# Substitutions in a helical minibinder against a ribonuclease P protein

The starting design was a helical minibinder of 64 residues, set against the protein component of ribonuclease P from Rippkaea orientalis. The structures and outcomes described here were all computed, not measured, and real binding may differ.

Target sequence: MGLPKLNRLKSPREFQAVYQRGQRYQSDRLVLRVLWITDKTSNPAPTQFGIAISQKVSKKAVVRNRLKRQIKGAIRVLLPFIAPGAKIVISVRGNVSECQYEHFLRELKKLLIKAKIIYGHTREYFL

Starting binder: SLEEVLEEFARAKSPRQKRAVLERARELERLAREEGEEEAARHLRGMIQNVEALLEEEEREAAQ

Structure prediction before any mutation:
Amino acid sequence: MGLPKLNRLKSPREFQAVYQRGQRYQSDRLVLRVLWITDKTSNPAPTQFGIAISQKVSKKAVVRNRLKRQIKGAIRVLLPFIAPGAKIVISVRGNVSECQYEHFLRELKKLLIKAKIIYGHTREYFL
Amino acid sequence: SLEEVLEEFARAKSPRQKRAVLERARELERLAREEGEEEAARHLRGMIQNVEALLEEEEREAAQ
């Protein structure tokens, strides 16, 4: 039930690069860090995602894994609309104890549009 | 247009419907490149890559 391999960040080095050089976007419950890869070919690499949930959010692994699954689900729904050529790390902020999948999907979509990861004319495709 | 293809994908329910939308997206990508519309072609290539990967993942999951 995970993301396709093409769309996964895989190494600590990739996460570190996004943390160090990526541009930060935030909402009430999500933080995105977006690093554009400078590749101007007609076949840019697919955008890759990593999800990092701090123990400060919850010390319970079951809670952190639930949050990761919810965010992965939101990414999968949005994948057809996602521009290639970026590496993205998603984390959570604020009080997420009552967050549901629908809240994450809505906020993630808004942030990805703001970061120009979702094409500007696609905001109305979902309902 | 790109918007029409994306709307078609959002409505597609079955793998067959999704693959039909992929074929339209591939055709539109070819046309965009022929017309020199590089931004549109880049967007369509990205969509095609992601949808193909999703369909492959769904097939793998169904085989388990």
């Amino acid at each position: 039930m995970g993301l396709p391999k093409l769309n996964r960040l895989k190494s600590p080095r990739e996460f570190q690069a996004v943390y160090q050089r990526g541009q930060r976007y935030q909402s009430d419950r999500l933080v995105l860090r977006v690093l554009w890869i400078t590749d101007k070919t007609s076949n840019p690499a697919p955008t890759q995602f990593g999800i990092a949930i701090s123990q400060k959010v919850s010390k319970k692994a079951v809670v952190r894994n639930r949050l990761k699954r919810q965010i992965k689900g939101a990414i999968r729904v949005l994948l057809p609309f996602i521009a290639p050529g970026a590496k993205i790390v998603i984390s959570v902020r604020g009080n997420v104890s009552e967050c549901q999948y629908e809240h994450f999907l809505r906020e993630l979509k808004k942030l990805l549009i703001k970061a120009k990861i979702i094409y500007g004319h696609t905001r109305e495709y979902f309902l | 247009s790109l918007e029409e293809v994306l709307e078609e994908f959002a409505r597609a329910k079955s793998p067959r419907q999704k693959r039909a939308v992929l074929e339209r997206a591939r055709e539109l990508e070819r046309l965009a490149r022929e017309e020199g519309e590089e931004e549109a072609a880049r967007h369509l290539r990205g969509m095609i890559q992601n949808v193909e990967a999703l369909l492959e993942e769904e097939e793998r999951e169904a085989a388990q």

Helix 3 of the binder made most of the contacts. Its Met47, Val51 and Leu54 gathered around the target's Pro80, on a helical stretch that also presents Arg76, Leu79 and Phe81. Binder Asn50 formed hydrogen bonds nearby, and Ala53 and Glu61 met the target's N-terminal loop. Helix 1 lay against Pro80, Phe81 and the C-terminal loop around Tyr125.

Each variant was built on, and compared with, the best design so far, called the reference.

## Ala53Phe

Ala53, on the binder's helix 3, sat against the target's Pro4 and Leu6. With phenylalanine there, predicted binding was far weaker, and the binder could not be placed with confidence. The space beside this loop probably fits a methyl group but not an aromatic ring.

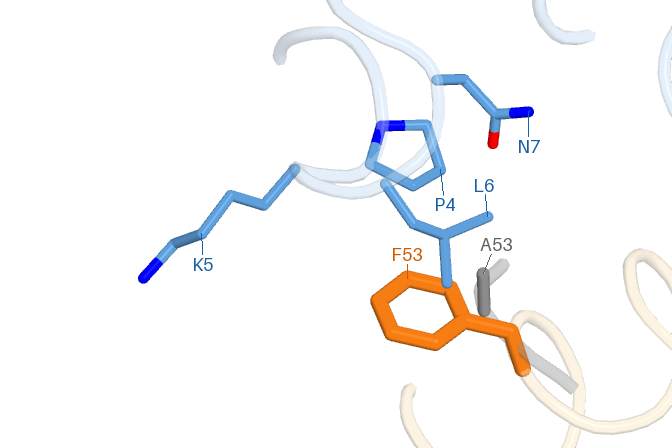
Ala53Phe near target Pro4, Leu6 and Asn7, with the old side chain in gray, the new one in orange and the target's residues in blue. Throughout, dashed lines are the polar contacts of just the one model drawn; the description keeps to bonds found in a majority of the models.

## Arg42Glu + Ala53Arg

This variant changed Ala53 again, together with Arg42, which rested on target Pro44 from earlier in helix 3. It ranked far lower and gave no reliable arrangement of the complex. Crowding at position 53 would fit the phenylalanine result, although the charge reversal at 42 may also have mattered.

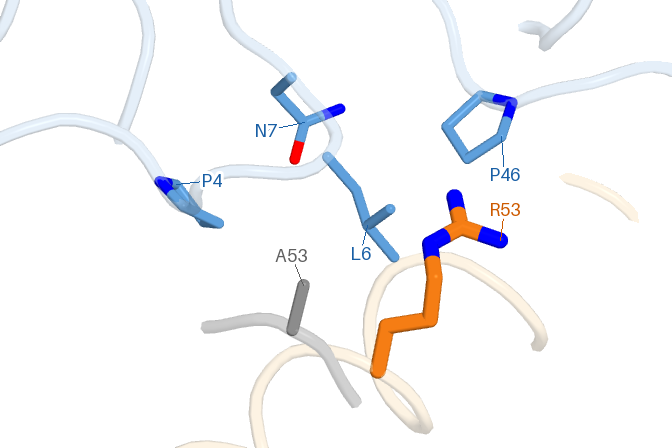
Ala53Arg with target Pro4, Leu6, Asn7 and Pro46.

## Arg45Lys

Arg45 of helix 3 only grazed the target's Asn43. Changing it to lysine left predicted affinity about the same. Lys45 lay against Asn43 and binder Leu2 reached target Tyr119, but neither contact seemed to count for much. The starting design remained the reference.

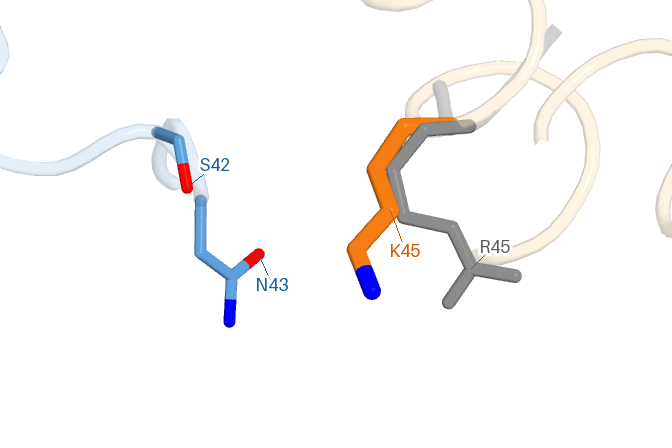
Arg45Lys beside target Ser42 and Asn43.

## Glu7Arg + Glu57Met

Glu7 on helix 1 touched target Tyr125, while Glu57 on helix 3 hovered at the edge of Gly2, Pro4, Arg8 and Arg76. The variant was predicted to bind more tightly and became the reference.

Arg7 kept the Tyr125 contact, and Met57 settled onto target Gly2, Leu3 and Pro4. A flexible, nonpolar side chain plausibly suits that greasy stretch better than a carboxylate, which is costly to strip of water. The paired test could not divide the credit, however.

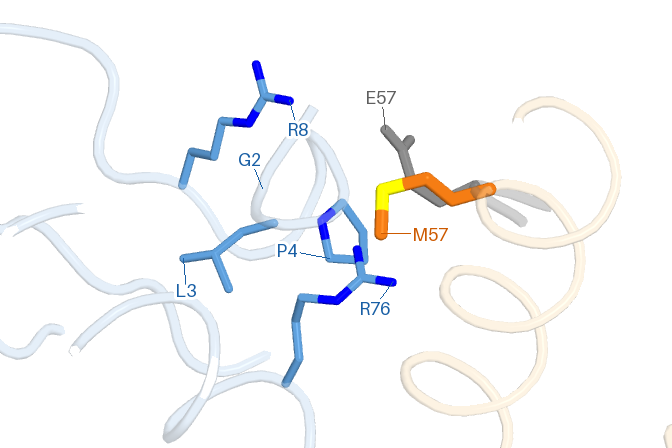
Glu57Met among target Gly2, Leu3, Pro4, Arg8 and Arg76.

## Glu38Lys + Arg45Lys

On helix 3, Glu38 brushed target Ser42, and Arg45 in the new reference donated a hydrogen bond to Asn43. With lysine at both positions, the ranking hardly moved. Lys38 found no lasting partner and Lys45 only skimmed Asn43, suggesting that this peripheral hydrogen bond was worth little.

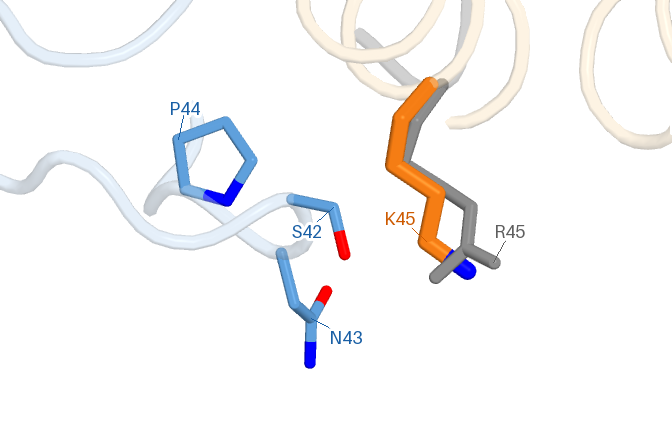
Arg45Lys near target Ser42, Asn43 and Pro44.

## Arg42Glu + Met57Ala

Binder Arg42 lay against target Ser42 and Pro44, and Met57 covered Gly2, Leu3 and Pro4. Replacing both gave a poorer predicted binder.

Glu42 retained Pro44, but Ala57 made no consistent contact. Binder Ala53 also lost target Leu6, and Glu3 lost Tyr119, although binder Leu6 gained Thr122. Uncovering the N-terminal loop is a likely cost, with the glutamate possibly adding to it.

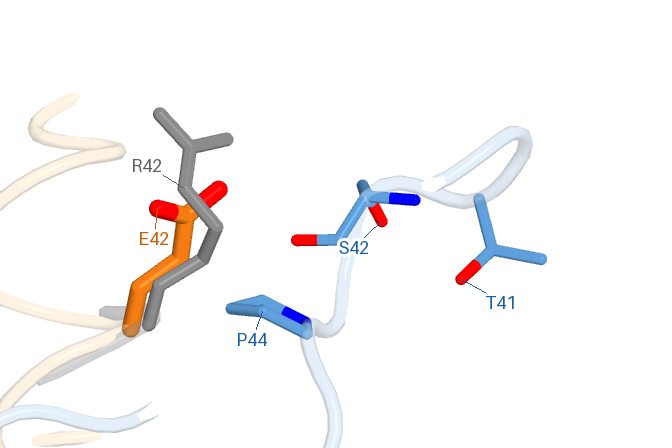
Arg42Glu with target Thr41, Ser42 and Pro44.

## Leu6Tyr + Arg42Met

The binder's Leu6, on helix 1, touched target Phe81 and Tyr125, and Arg42 still lay on Ser42 and Pro44. Predicted affinity increased, and both substitutions were carried forward.

Tyr6 kept its aromatic neighbors and also reached Thr122. Met42 switched to target Pro84, and binder Asn50 added a hydrogen bond to the backbone of Ile82. A broad ring between aromatic residues and a nonpolar chain on a proline are both sensible matches, and either could have produced the gain.

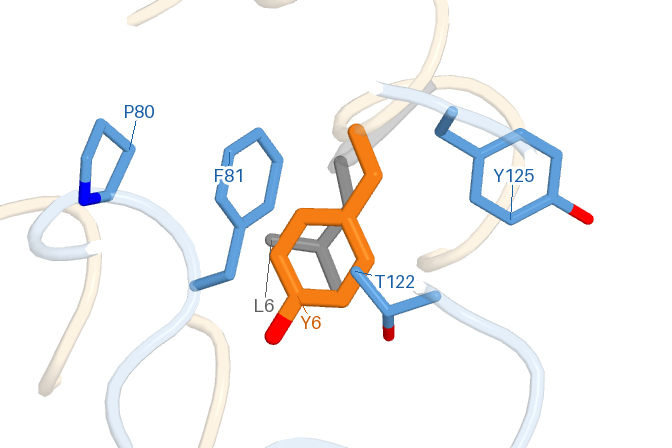
Leu6Tyr alongside target Pro80, Phe81, Thr122 and Tyr125.

## Met47Tyr + Gln49Glu

In the middle of helix 3, Met47 rested on target Pro80 and Gln49 on Pro46. The double substitution was predicted to bind much more weakly, with no trustworthy placement of the binder. A rigid tyrosine may not fit where methionine bent around Pro80, or the new charge at 49 may be poorly tolerated.

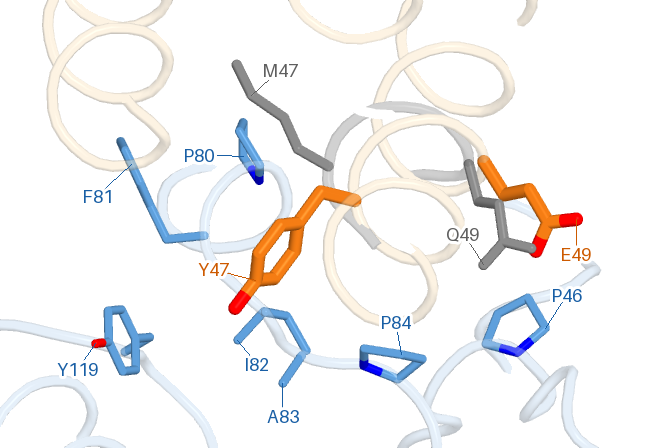
Met47Tyr + Gln49Glu near target Pro46, Pro80, Phe81 and Pro84.

## Arg7Met + Arg33Tyr

Binder Arg7 both lay against target Tyr125 and hydrogen-bonded to it, while Arg33 on helix 2 just reached Ser42. This variant ranked far below the reference.

Met7 still touched Tyr125 but without the hydrogen bond, Tyr33 had no stable partner, and binder Arg45 gained a hydrogen bond to Asn43. These modest changes do not explain so large a drop.

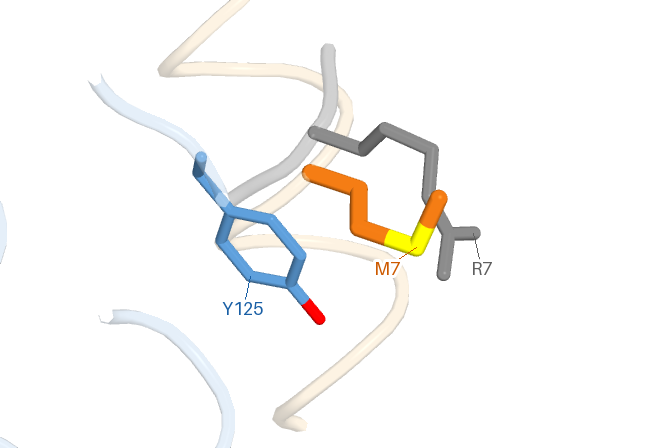
Arg7Met beside target Tyr125.

## Arg33Lys + His43Ile

Here the marginal Arg33 was changed along with His43, which sat on helix 3 against target Ala83. Predicted binding was weaker.

Lys33 held no contact, and Ile43 touched target Tyr119 instead of Ala83. Binder Arg45 met Asn43, but Met42 lost Pro84 and Leu54 lost Pro80. The branched isoleucine may have shifted how helix 3 was seated, though it was not tested alone.

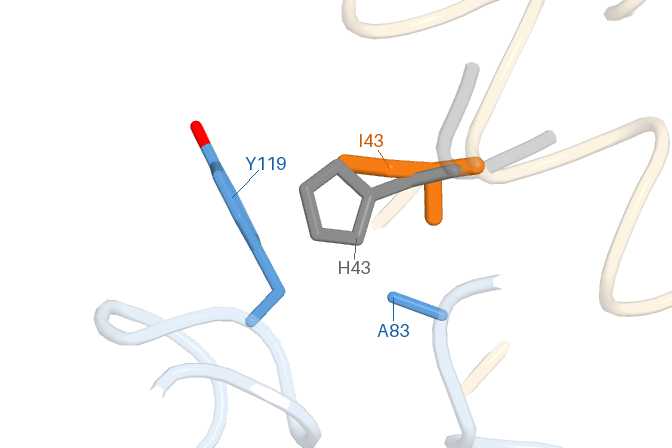
His43Ile with target Ala83 and Tyr119.

## Met57Trp

Met57 lay along target Gly2, Leu3 and Pro4. With tryptophan in its place, predicted affinity decreased.

Trp57 kept Gly2 and Pro4 but traded Leu3 for Arg76. Elsewhere, binder Leu54 lost Pro4, Met42 lost Pro84 and Tyr6 lost Tyr125. The bulky ring probably nudged the whole binder out of position, so extra hydrophobic surface did not help.

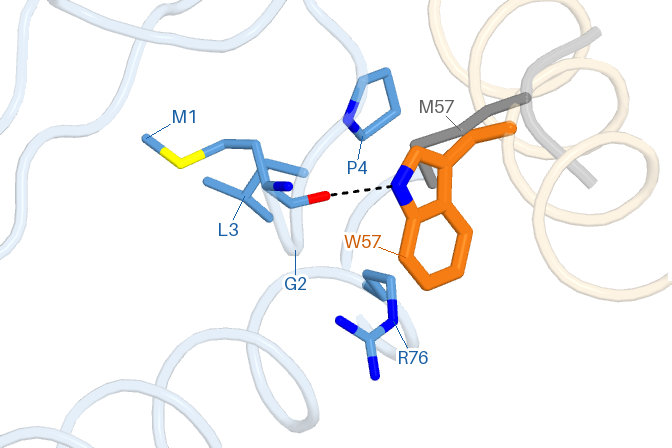
Met57Trp among target Met1, Gly2, Leu3, Pro4 and Arg76.

## Arg7Met + Met42Glu

These substitutions replaced Arg7, hydrogen-bonded to target Tyr125, and Met42, which leaned on Pro84. The result was a much poorer predicted binder.

Met7 moved to target Phe126 and Glu42 to Pro44. Binder Tyr6 lost Tyr125 and Gln49 lost Pro46, while Glu3 picked up His121. Both new residues had appeared only in lower-ranked variants, always with another substitution, so neither could be singled out.

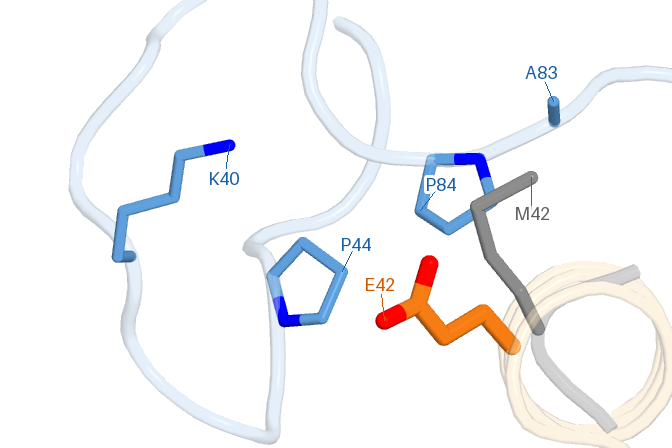
Met42Glu near target Lys40, Pro44, Ala83 and Pro84.

## Glu3Asp + Met42Gly

Glu3, near the start of helix 1, touched target Tyr119, and Met42 touched Pro84. Shortening both lowered the ranking.

Asp3 made only glancing contact with His121 and Tyr125, as did Gly42 with Pro84 and the loop around Pro44. Binder Asn50 lost its hydrogen bond to the Ile82 backbone. Reduced reach is a plausible cause, and glycine also tends to destabilize helices.

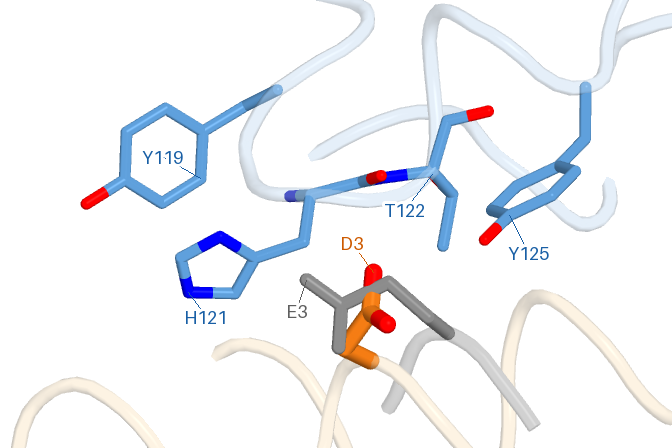
Glu3Asp with target Tyr119, His121, Thr122 and Tyr125.

## Asn50Asp

Asn50, central to helix 3, lay against target Leu79 and hydrogen-bonded to Asn7 and the backbones of Leu79 and Ile82. Predicted binding was far weaker with aspartate, and the binder's position became uncertain.

The two side chains are almost the same shape, which points to chemistry. Asparagine's amide can donate hydrogen bonds to backbone carbonyls. Aspartate cannot, and would probably bury a negative charge against those oxygens.

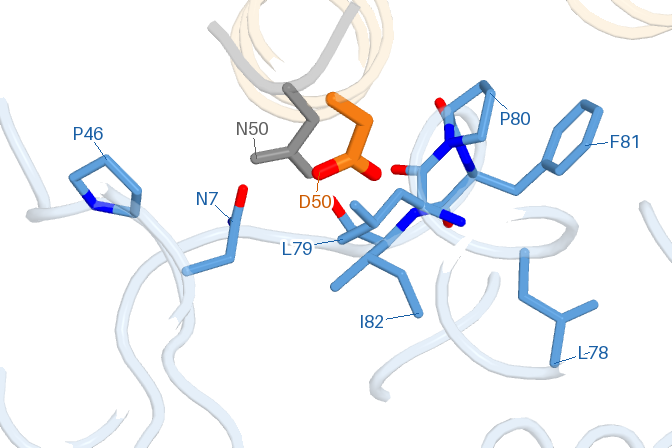
Asn50Asp, laid onto the reference's pose, near target Asn7, Leu79, Pro80 and Ile82.

## His43Arg

In the reference, the binder's His43 rested against target Ala83. Arginine here strengthened predicted binding, and the variant became the new reference.

Arg43 lay against Tyr119 and hydrogen-bonded to the backbones of Lys116 and Ile117, while binder Gln49 let go of Pro46. Isoleucine had also touched Tyr119, so the likely advantage was arginine's long reach and its ability to donate hydrogen bonds to exposed carbonyls in the loop.

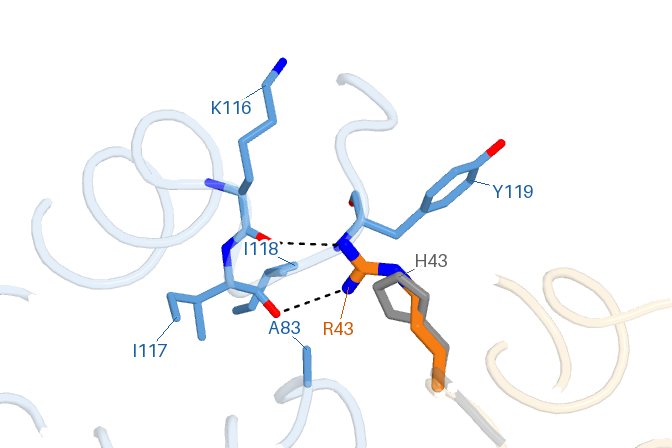
His43Arg with target Ala83, Lys116, Ile117 and Tyr119.

## Phe9Asn + Glu58Asp

Phe9 on helix 1 pressed against target Pro80, and Glu58 on helix 3 formed a salt bridge with Arg76. Predicted affinity fell sharply.

Asp58 preserved the salt bridge, whereas Asn9 scarcely reached Pro80 and Phe81. Binder Met47 also came off Pro80, Glu3 exchanged Tyr119 for a hydrogen bond to Tyr125, and Gln49 regained Pro46. The loss of nonpolar cover over Pro80 is the likelier cause, although Phe9Asn was not isolated.

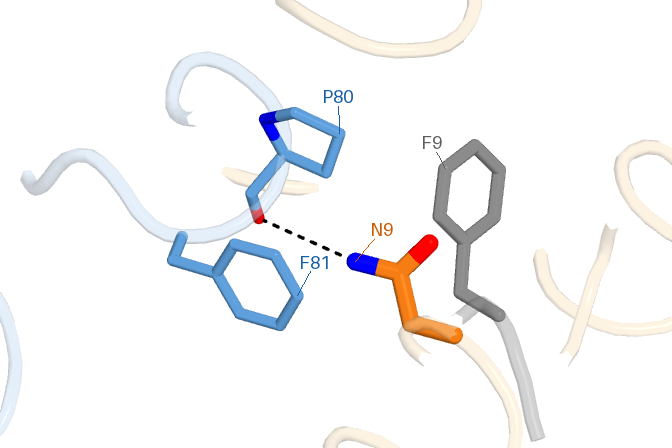
Phe9Asn beside target Pro80 and Phe81.

## Glu61Asp

Glu61, near the end of helix 3, now made only faint contact with target Met1 and Arg76. The aspartate variant ranked about level with the reference and was not kept. Asp61 touched Met1, but side-chain length seemed to matter little at this edge.

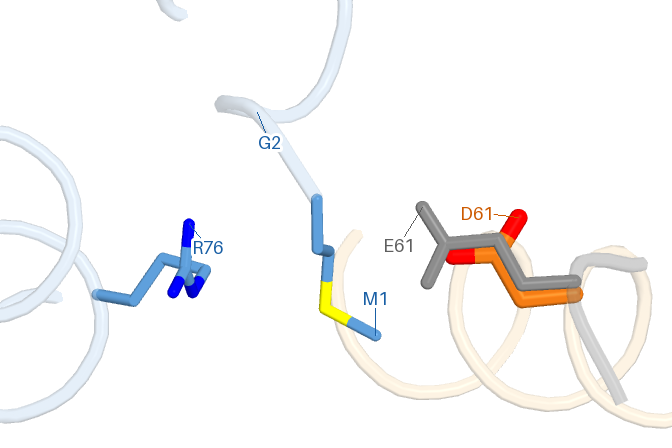
Glu61Asp near target Met1, Gly2 and Arg76.

## Arg7Leu

In this reference, the binder's Arg7 had no persistent contact with the target. Leucine left predicted binding essentially unchanged and was not adopted.

Leu7 grazed Tyr125, binder Leu2 met Tyr119, and Gln49 touched Pro46. Arginine was evidently dispensable in this background, which cautions against blaming the earlier Arg7Met results simply on a lost hydrogen bond.

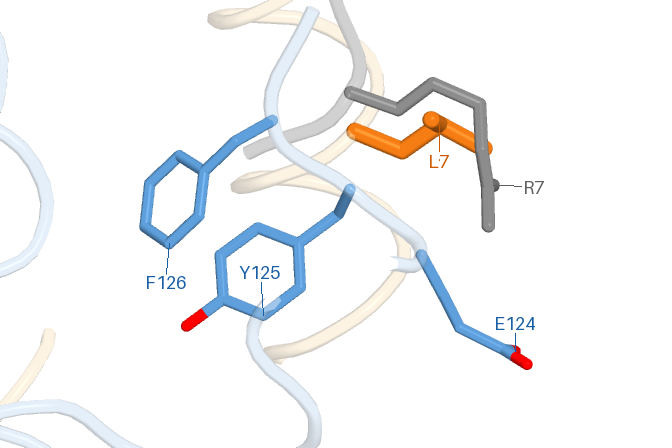
Arg7Leu with target Glu124, Tyr125 and Phe126.

## The best design

The His43Arg variant was the best overall, carrying Leu6Tyr + Glu7Arg + Arg42Met + His43Arg + Glu57Met. It ranked far higher than the starting design, and its interface was predicted with confidence.

Final binder: SLEEVYREFARAKSPRQKRAVLERARELERLAREEGEEEAAMRLRGMIQNVEALLEMEEREAAQ

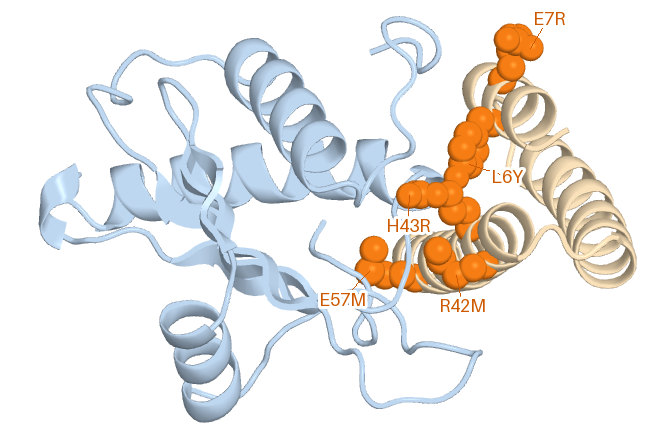
The final complex, with the target in pale blue, the binder in pale orange and the side chains that differ from the start as orange spheres.

## What the predictions favor against this target

The predictions favored a nonpolar cluster around the target's Pro80, supplied by binder Phe9, Met47, Val51 and Leu54, with Tyr6 against neighboring Phe81 and Tyr125. Along the target's N-terminal loop, fit mattered: a small alanine at binder position 53 and a flexible methionine at 57 both ranked above bulky aromatics.

The clearest polar preferences were for hydrogen-bond donors facing the target's backbone, namely binder Asn50 at Leu79 and Arg43 at Lys116 and Ile117. Binder Met42 on Pro84 and an acidic residue at 58 opposite Arg76 also belonged to the best design, though their separate contributions were not established. Positions 38, 45 and 61 tolerated the changes tried, and position 7 accepted leucine.

The predictions argued most directly against a large side chain at 53, aspartate at 50 and tryptophan at 57. On the less certain evidence of paired substitutions, they also disfavored a small polar residue at 9, tyrosine at 47, glutamate or glycine at 42, and methionine at 7.